Designing a minibinder against TusB

The site on the sulfurtransferase complex subunit TusB poses a mixed chemical problem. It offers a helix lined with tyrosine, leucine and valine, surrounded by acidic side chains, a histidine and exposed backbone. A binder has to cover the nonpolar surface while compensating any polar groups that it pulls away from water.

The target sequence is: MEVKNSIVYLFGFSSRFDAKLRSLLEILGEQIEENIKISIVLIHDGVIGASKQEILPRVLEDLINLPVNIYALIPDIKARGMDTKNLINQIIGIEYDDLVDILVESQKIVSWM

The starting design, a helical minibinder of 85 residues, is: SDEEAIELVEKALEVLEAEEGEYGSAAIEVLRDFLEAVKEGKDLSEVAEELIRKLIEVIKDYPRSIPEFVEAVLRRLERIARESQ

Backbone model:
Amino acid sequence: MEVKNSIVYLFGFSSRFDAKLRSLLEILGEQIEENIKISIVLIHDGVIGASKQEILPRVLEDLINLPVNIYALIPDIKARGMDTKNLINQIIGIEYDDLVDILVESQKIVSWM
Amino acid sequence: SDEEAIELVEKALEVLEAEEGEYGSAAIEVLRDFLEAVKEGKDLSEVAEELIRKLIEVIKDYPRSIPEFVEAVLRRLERIARESQ
Repeated sequence: MEVKNSIVYLFGFSSRFDAKLRSLLEILGEQIEENIKISIVLIHDGVIGASKQEILPRVLEDLINLPVNIYALIPDIKARGMDTKNLINQIIGIEYDDLVDILVESQKIVSWM
Repeated sequence: SDEEAIELVEKALEVLEAEEGEYGSAAIEVLRDFLEAVKEGKDLSEVAEELIRKLIEVIKDYPRSIPEFVEAVLRRLERIARESQ
């Protein structure tokens, strides 16, 4: 059963140098004002930066302060040799079955990858 | 239900098509054939069984992330088909 007025973004670009994430944040700000339920799933290189850091990039700080659900695909983190146990608090690690659940529950899927 | 299965596969296709890889085109074709068959009224359980066989064979040469995603989709589809009997 789909959640009304919901969007999931699949985001595959690294946040460390990522004008793409900045562009997404601008769109999210408008959608939040329209009461759209937003989920972000970090996949591929998008998982880079999901682990806790001494200094958090401004774009990631802006993302985690938005009223959105943020997930990171554990298999992609493992594939890049990253620590799966030390994620940023606002980011929830998920498996592929969880990803499928999120896709089915979302009214719209938008891919940035 | 047929509707649930169609919705699942349509969403899976959106993800696979976004990958832009030529590796995905065979899997995409098989999933599109599934949608056509179910929309034509063929038995969901029979069409799903055929899809599973075809997809497992097609994805074994794909990059690791594609087989794992497809396998998760197939697990969900198998449950939907079973519940529709």

All structures and binding changes here are computed predictions, not experimental observations.

The binder starts with helices 1 and 4 against TusB. On helix 1, Glu7 lies near target Glu2, Val15 meets target Leu10 and Leu103, and Glu19 hydrogen-bonds to target His44. Binder Lys11 forms a salt bridge with TusB's Glu2, rests against its Ile109 and hydrogen-bonds to its backbone at Leu103, Val104 and Ser106. On helix 4, Glu68, Phe69 and Ala72 gather around target Tyr96, while Arg75 and Arg76 pair with target Asp97 and Asp101. Each variant is made from the running best, initially this design.

Following K11I/E68V/F69L, the complex shows greatly impaired predicted binding. The binder cannot be placed reliably, so its new contacts are unknown. Both the Lys11 amine and the Phe69 ring, which covered target Tyr96, Leu99 and Leu103, are gone, but no single mutation can be blamed.

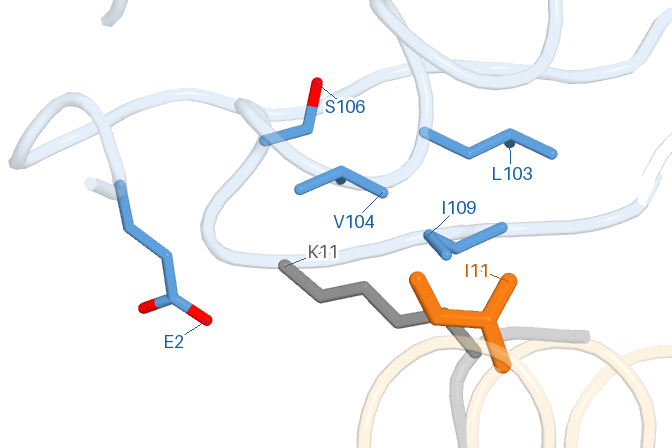
K11I beside target Glu2, Leu103, Val104, Ser106 and Ile109, with the old side chain gray, the new one orange and target residues blue. Each close-up shows one of several predicted models, with close polar atoms joined by dashes; the text follows the consensus of the predictions, so the two can differ.

One would expect the K11H variant to bind far more weakly than the running best. No dependable pose emerges. Histidine is shorter than lysine and mostly neutral, so it probably cannot reproduce the salt bridge and backbone hydrogen bonds.

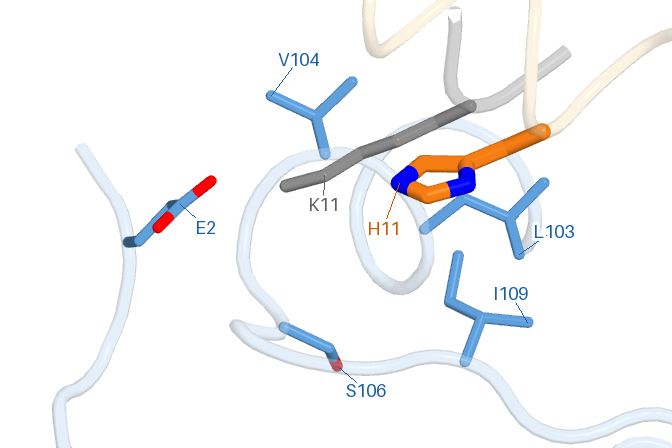
K11H with target Glu2, Leu103, Val104, Ser106 and Ile109.

Carrying K11I alone, the modelled complex appears far less stable than the running best. Isoleucine lies against target Leu103, Val104 and Ile109 but makes none of lysine's polar bonds, and binder Val15 loses target Leu10 and Leu103. Nonpolar contact seems a poor substitute for the amine.

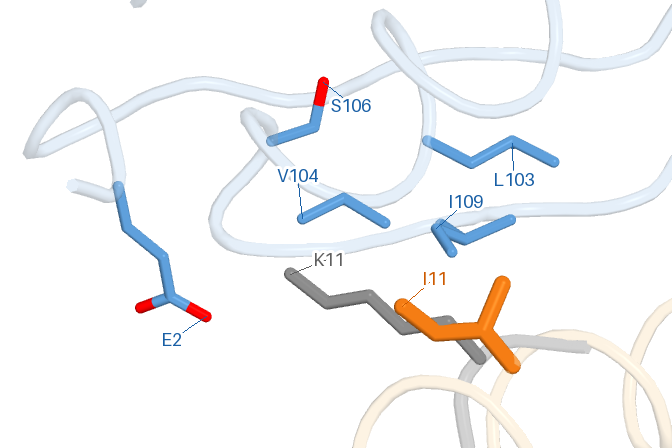
K11I among target Glu2, Leu103, Val104, Ser106 and Ile109.

Following E7I/K39A/A81R, predicted binding is impaired. Binder Ile7 exchanges the like-charge approach to target Glu2 for contact with target Val104, while Lys11 trades TusB's backbone at Leu103 and Val104 for that at Gln107. The other mutated positions make no lasting target contact, and these changes do not clearly explain the loss.

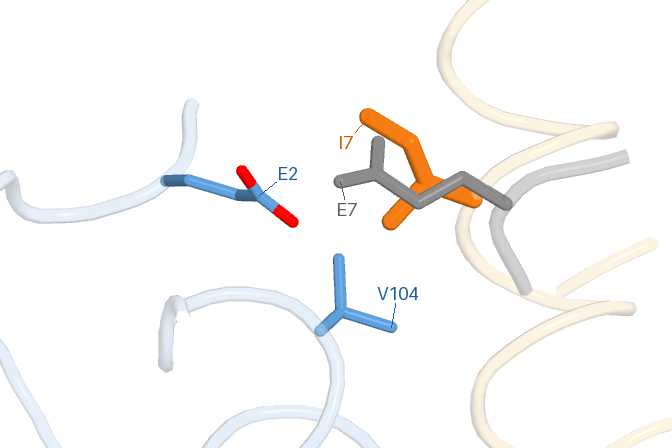
E7I with target Glu2 and Val104.

The K11R/V15I/V73Y variant would be expected to bind much more weakly, and its placement is uncertain. Arginine keeps the charge at binder position 11, but its broad guanidinium may not fit where an amine did. Added bulk at positions 15 and 73 could equally be responsible.

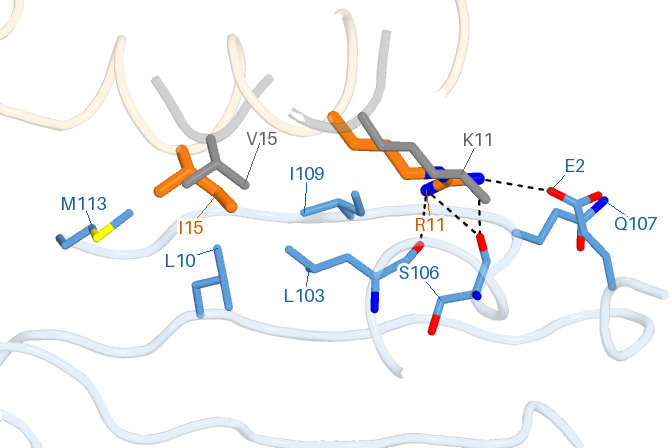
K11R/V15I near target Glu2, Leu10, Leu103 and Ile109.

Carrying E7R, the modelled complex appears more stable, and this becomes the running best. Binder Arg7 forms a salt bridge with target Glu2, lies along target Val104 and hydrogen-bonds to its backbone. Turning repulsion into attraction plausibly helps. Binder Glu14 also gains target Ile109, and Lys11 makes the same backbone switch as in E7I/K39A/A81R, so that switch alone does not decide the outcome.

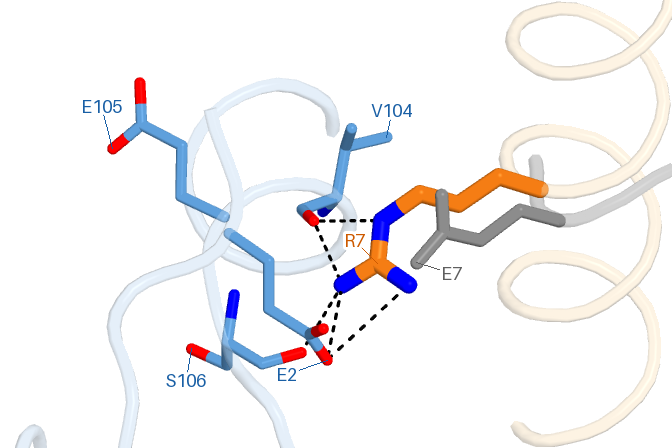
E7R with target Glu2, Val104, Glu105 and Ser106.

Following K11T/V73I/R76H, computed binding falls sharply, leaving no trustworthy pose. Threonine is probably too short to reach the target backbone, and a mostly neutral histidine is unlikely to keep Arg76's salt bridge to target Asp101.

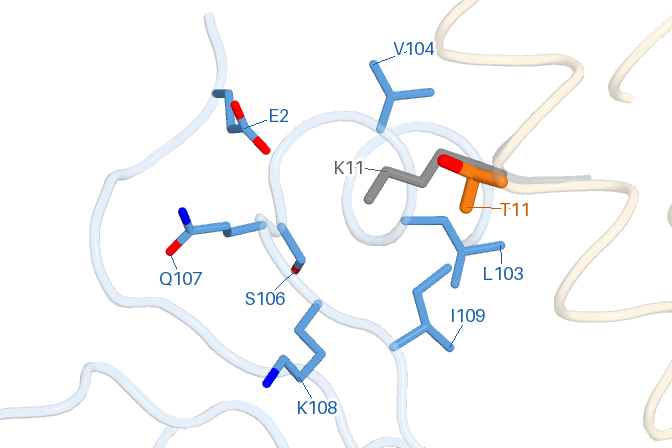
K11T laid onto the earlier design's pose, near target Leu103, Ser106, Gln107 and Ile109.

One would expect R7Y/S65I/R75H to bind far more weakly than the running best. Its geometry is unresolved, but it removes the arginines that paired with target Glu2 and Asp97, which may weaken both binder helices' hold at once.

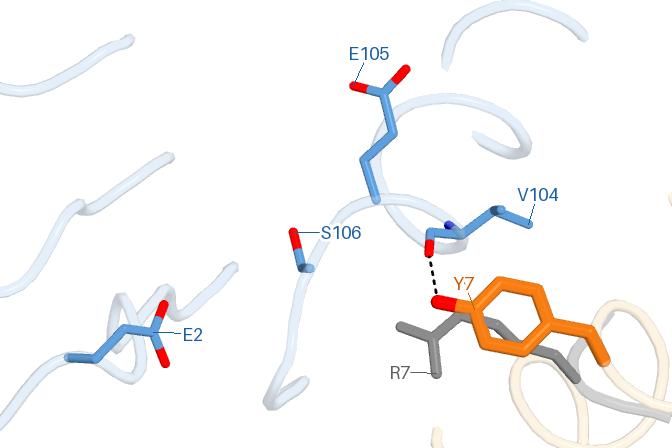
R7Y with target Glu2, Val104, Glu105 and Ser106.

Carrying K11W/A18H/E68R, the modelled complex appears much less stable, with no settled arrangement. A bulky indole replaces the amine that bonded to the backbone of target Ser106 and Gln107. That fits the earlier losses at position 11, though the other mutations may contribute.

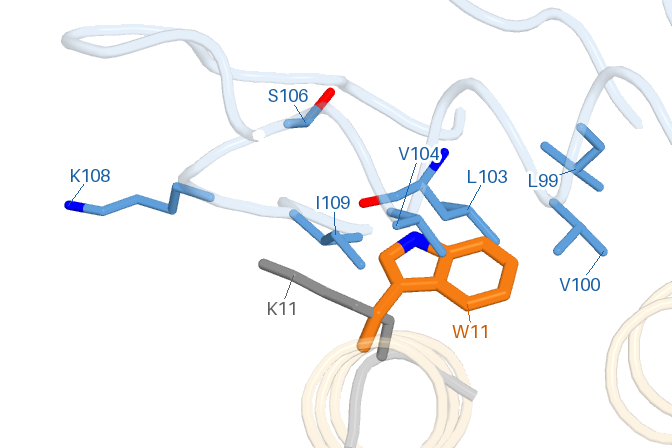
K11W laid onto the earlier design's pose, near target Leu103, Val104, Ser106 and Ile109.

Following E19Y/G21A/P67A, the complex shows improved predicted binding, and all three mutations join E7R in the running best. Binder Tyr19 keeps a hydrogen bond to target His44 and adds contact with that ring and target Met113, while the backbone of binder Ser65 gains a hydrogen bond to target Tyr96. Neither alanine steadily contacts TusB, although removing a proline may steady helix 4. The credit cannot be divided among them.

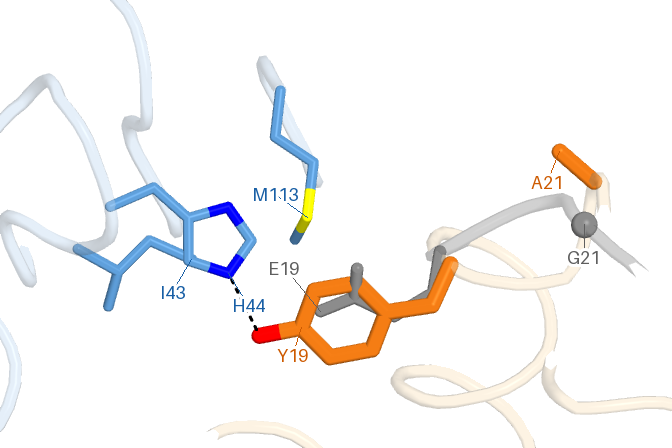
E19Y/G21A with target Ile43, His44 and Met113.

The E14M/Y19R/R76E variant would be expected to bind far more weakly. The binder shifts, and Arg19 leaves target His44 for target Asp76 and Tyr96. Binder Met14 still meets target Ile109, but Glu76 loses the salt bridge to target Asp101, and Val15 leaves target Leu10. Reversing a charge beside an acidic patch is one likely cost.

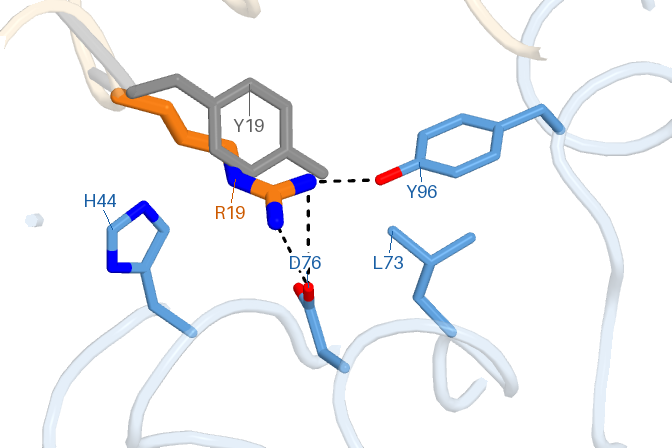
Y19R with target His44, Leu73, Asp76 and Tyr96, the old binder laid onto the new pose.

Carrying L8R/F69L/R75P, the complex is predicted to be far less stable, and no reliable docking emerges. Each mutation is suspect: Arg8 brings charge near target Val100 and Val104, Leu69 offers less nonpolar surface than phenylalanine, and Pro75 removes the partner of target Asp97 while probably distorting helix 4.

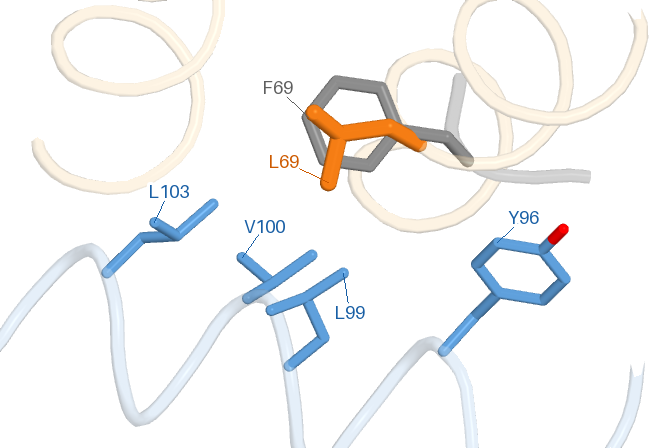
F69L with target Tyr96, Leu99, Val100 and Leu103.

Following K11E/S65W/A72E, predicted binding is severely impaired, and the binder's position is undefined. A carboxylate at position 11 cannot donate hydrogen bonds to backbone carbonyls, and the larger side chains at 65 and 72 may crowd target Tyr96.

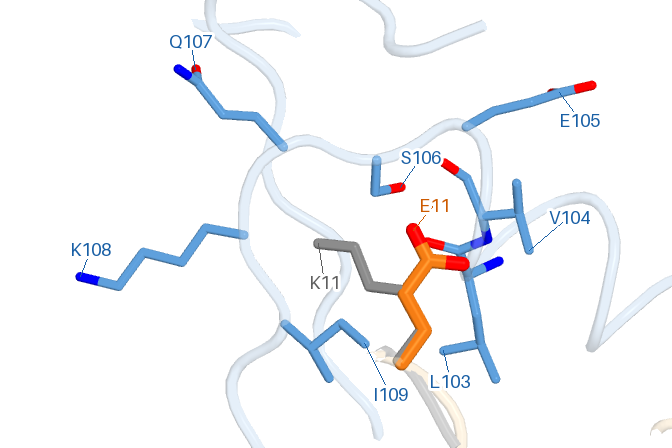
K11E laid onto the earlier design's pose, near target Leu103, Ser106, Gln107 and Ile109.

One would expect R7N/L8F/R76H to bind much more weakly than the running best. Binder Phe8 and His76 both contact target Val100 and Val104, and Asn7 hydrogen-bonds to target Glu2. However, the salt bridges from positions 7 and 76 disappear, as does Tyr19's hydrogen bond to target His44. The extra nonpolar contact apparently does not compensate.

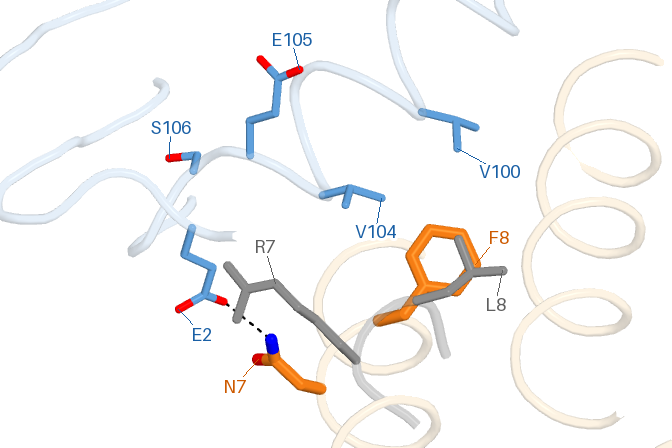
R7N/L8F near target Glu2, Val100 and Val104.

Carrying R7I/S65D/R76K, the modelled complex appears more stable, and this becomes the running best. Binder Asp65 hydrogen-bonds to target His44, while Tyr19 gives up that bond. Binder Lys76 keeps target Asp101 and Val100 and adds target Val104, and Phe69 trades target Leu99 for Val100. Binder Ile7 only grazes TusB, so arginine's salt bridge there seems dispensable in this combination, perhaps offset by the gains on helix 4.

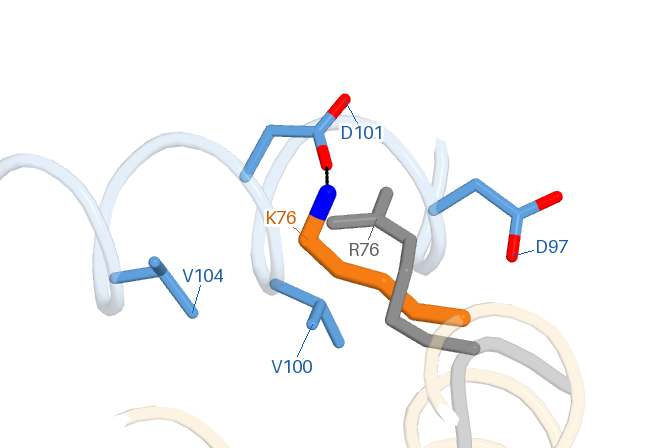
R76K with target Asp97, Val100, Asp101 and Val104.

Following I7E/Y19E/K76R, which restores the starting residues at these positions, predicted binding is impaired. Binder Glu7 again faces target Glu2, and Arg76 lacks lysine's contact with target Val104. Binder Glu19 hydrogen-bonds to target His44, while Asp65 loses that bond. Renewed repulsion and competition for the histidine are both plausible causes.

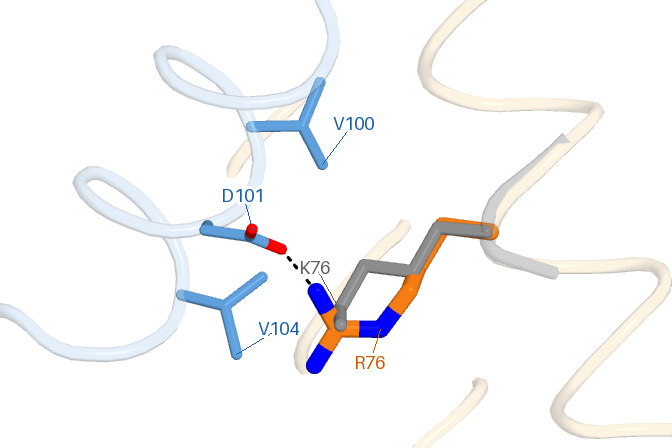
K76R with target Val100, Asp101 and Val104.

The D65L variant would be expected to bind far more weakly. Leucine touches target His44 and Tyr96, but the hydrogen bond is lost, and binder Val15, Phe69 and Lys76 lose target Leu10, Tyr96 and Val104, respectively. This single mutation suggests that a small polar residue here helps seat the wider interface.

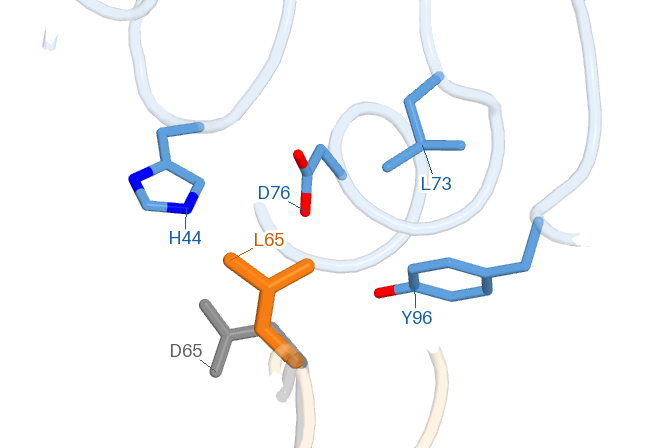
D65L with target His44, Leu73, Asp76 and Tyr96.

Carrying D65V/A72K/K76V, the modelled complex appears much less stable. Binder Lys72 forms salt bridges with target Asp97 and Asp101, but the pose moves, Val65 cannot hydrogen-bond to target His44, and Val76 has no persistent contact. The new ion pairs seemingly cannot make up for the displaced interface.

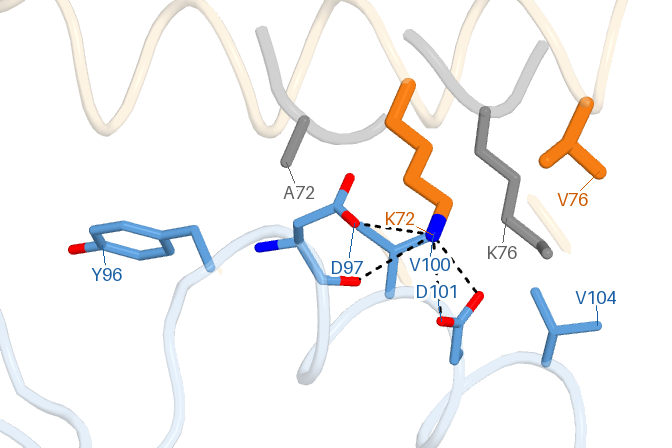
A72K/K76V with target Tyr96, Asp97, Val100, Asp101 and Val104.

Following R79K, predicted binding is essentially unchanged, and the mutation is not kept. Binder Arg79 only brushes target Asp101, and lysine makes no steady contact, as befits a peripheral position. Binder Lys76 loses target Val104, suggesting that this contact matters little by itself.

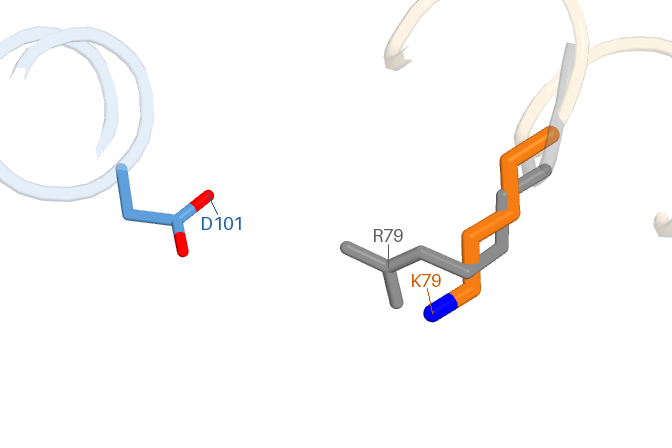
R79K with target Asp101.

The best design overall comes from the R7I/S65D/R76K variant and carries E7I/E19Y/G21A/S65D/P67A/R76K relative to the start. It is predicted to bind far better than the starting design, with a confidently modelled interface.

Its sequence is: SDEEAIILVEKALEVLEAYEAEYGSAAIEVLRDFLEAVKEGKDLSEVAEELIRKLIEVIKDYPRDIAEFVEAVLRKLERIARESQ

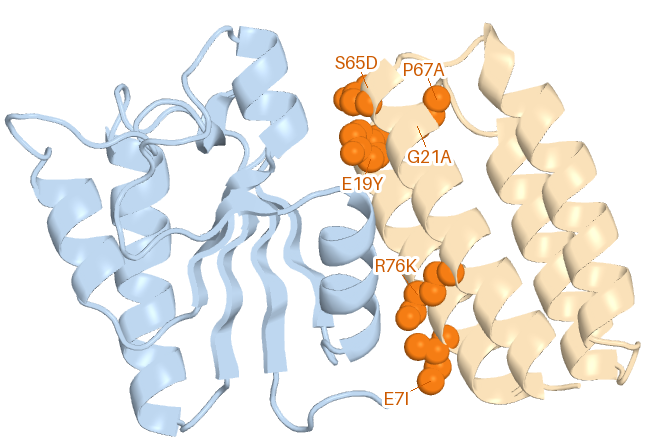
The whole final complex, with the target pale blue, the binder pale orange and side chains that differ from the start as orange spheres.

The predictions favor a nonpolar center held in register by well-placed polar groups. The clearest preference is lysine at binder position 11, reaching TusB's Glu2 and its backbone at Ser106 and Gln107. Every variant replacing it fares far worse, although only histidine and isoleucine are tested alone. Position 65 favors a small polar side chain, with aspartate bonding to target His44. Binder Leu8, Val15 and Phe69 cover TusB's Val104, Leu10, Leu103, Val100 and Tyr96, supported by an aromatic at 19 against target His44 and a small alanine at 72. Binder Glu14 and Glu68 lean on target Ile109 and Tyr96, and positive side chains at 75 and 76 meet target Asp97 and Asp101. The case for these supporting positions rests on modelled contacts and combined mutations, so it is less certain.

The predictions disfavor acids at binder positions 7 and 76, hydrophobic residues at 65 and, more tentatively, proline in helix 4. Above all, they argue against giving up the polar bonds of Lys11 or Asp65 for extra nonpolar contact.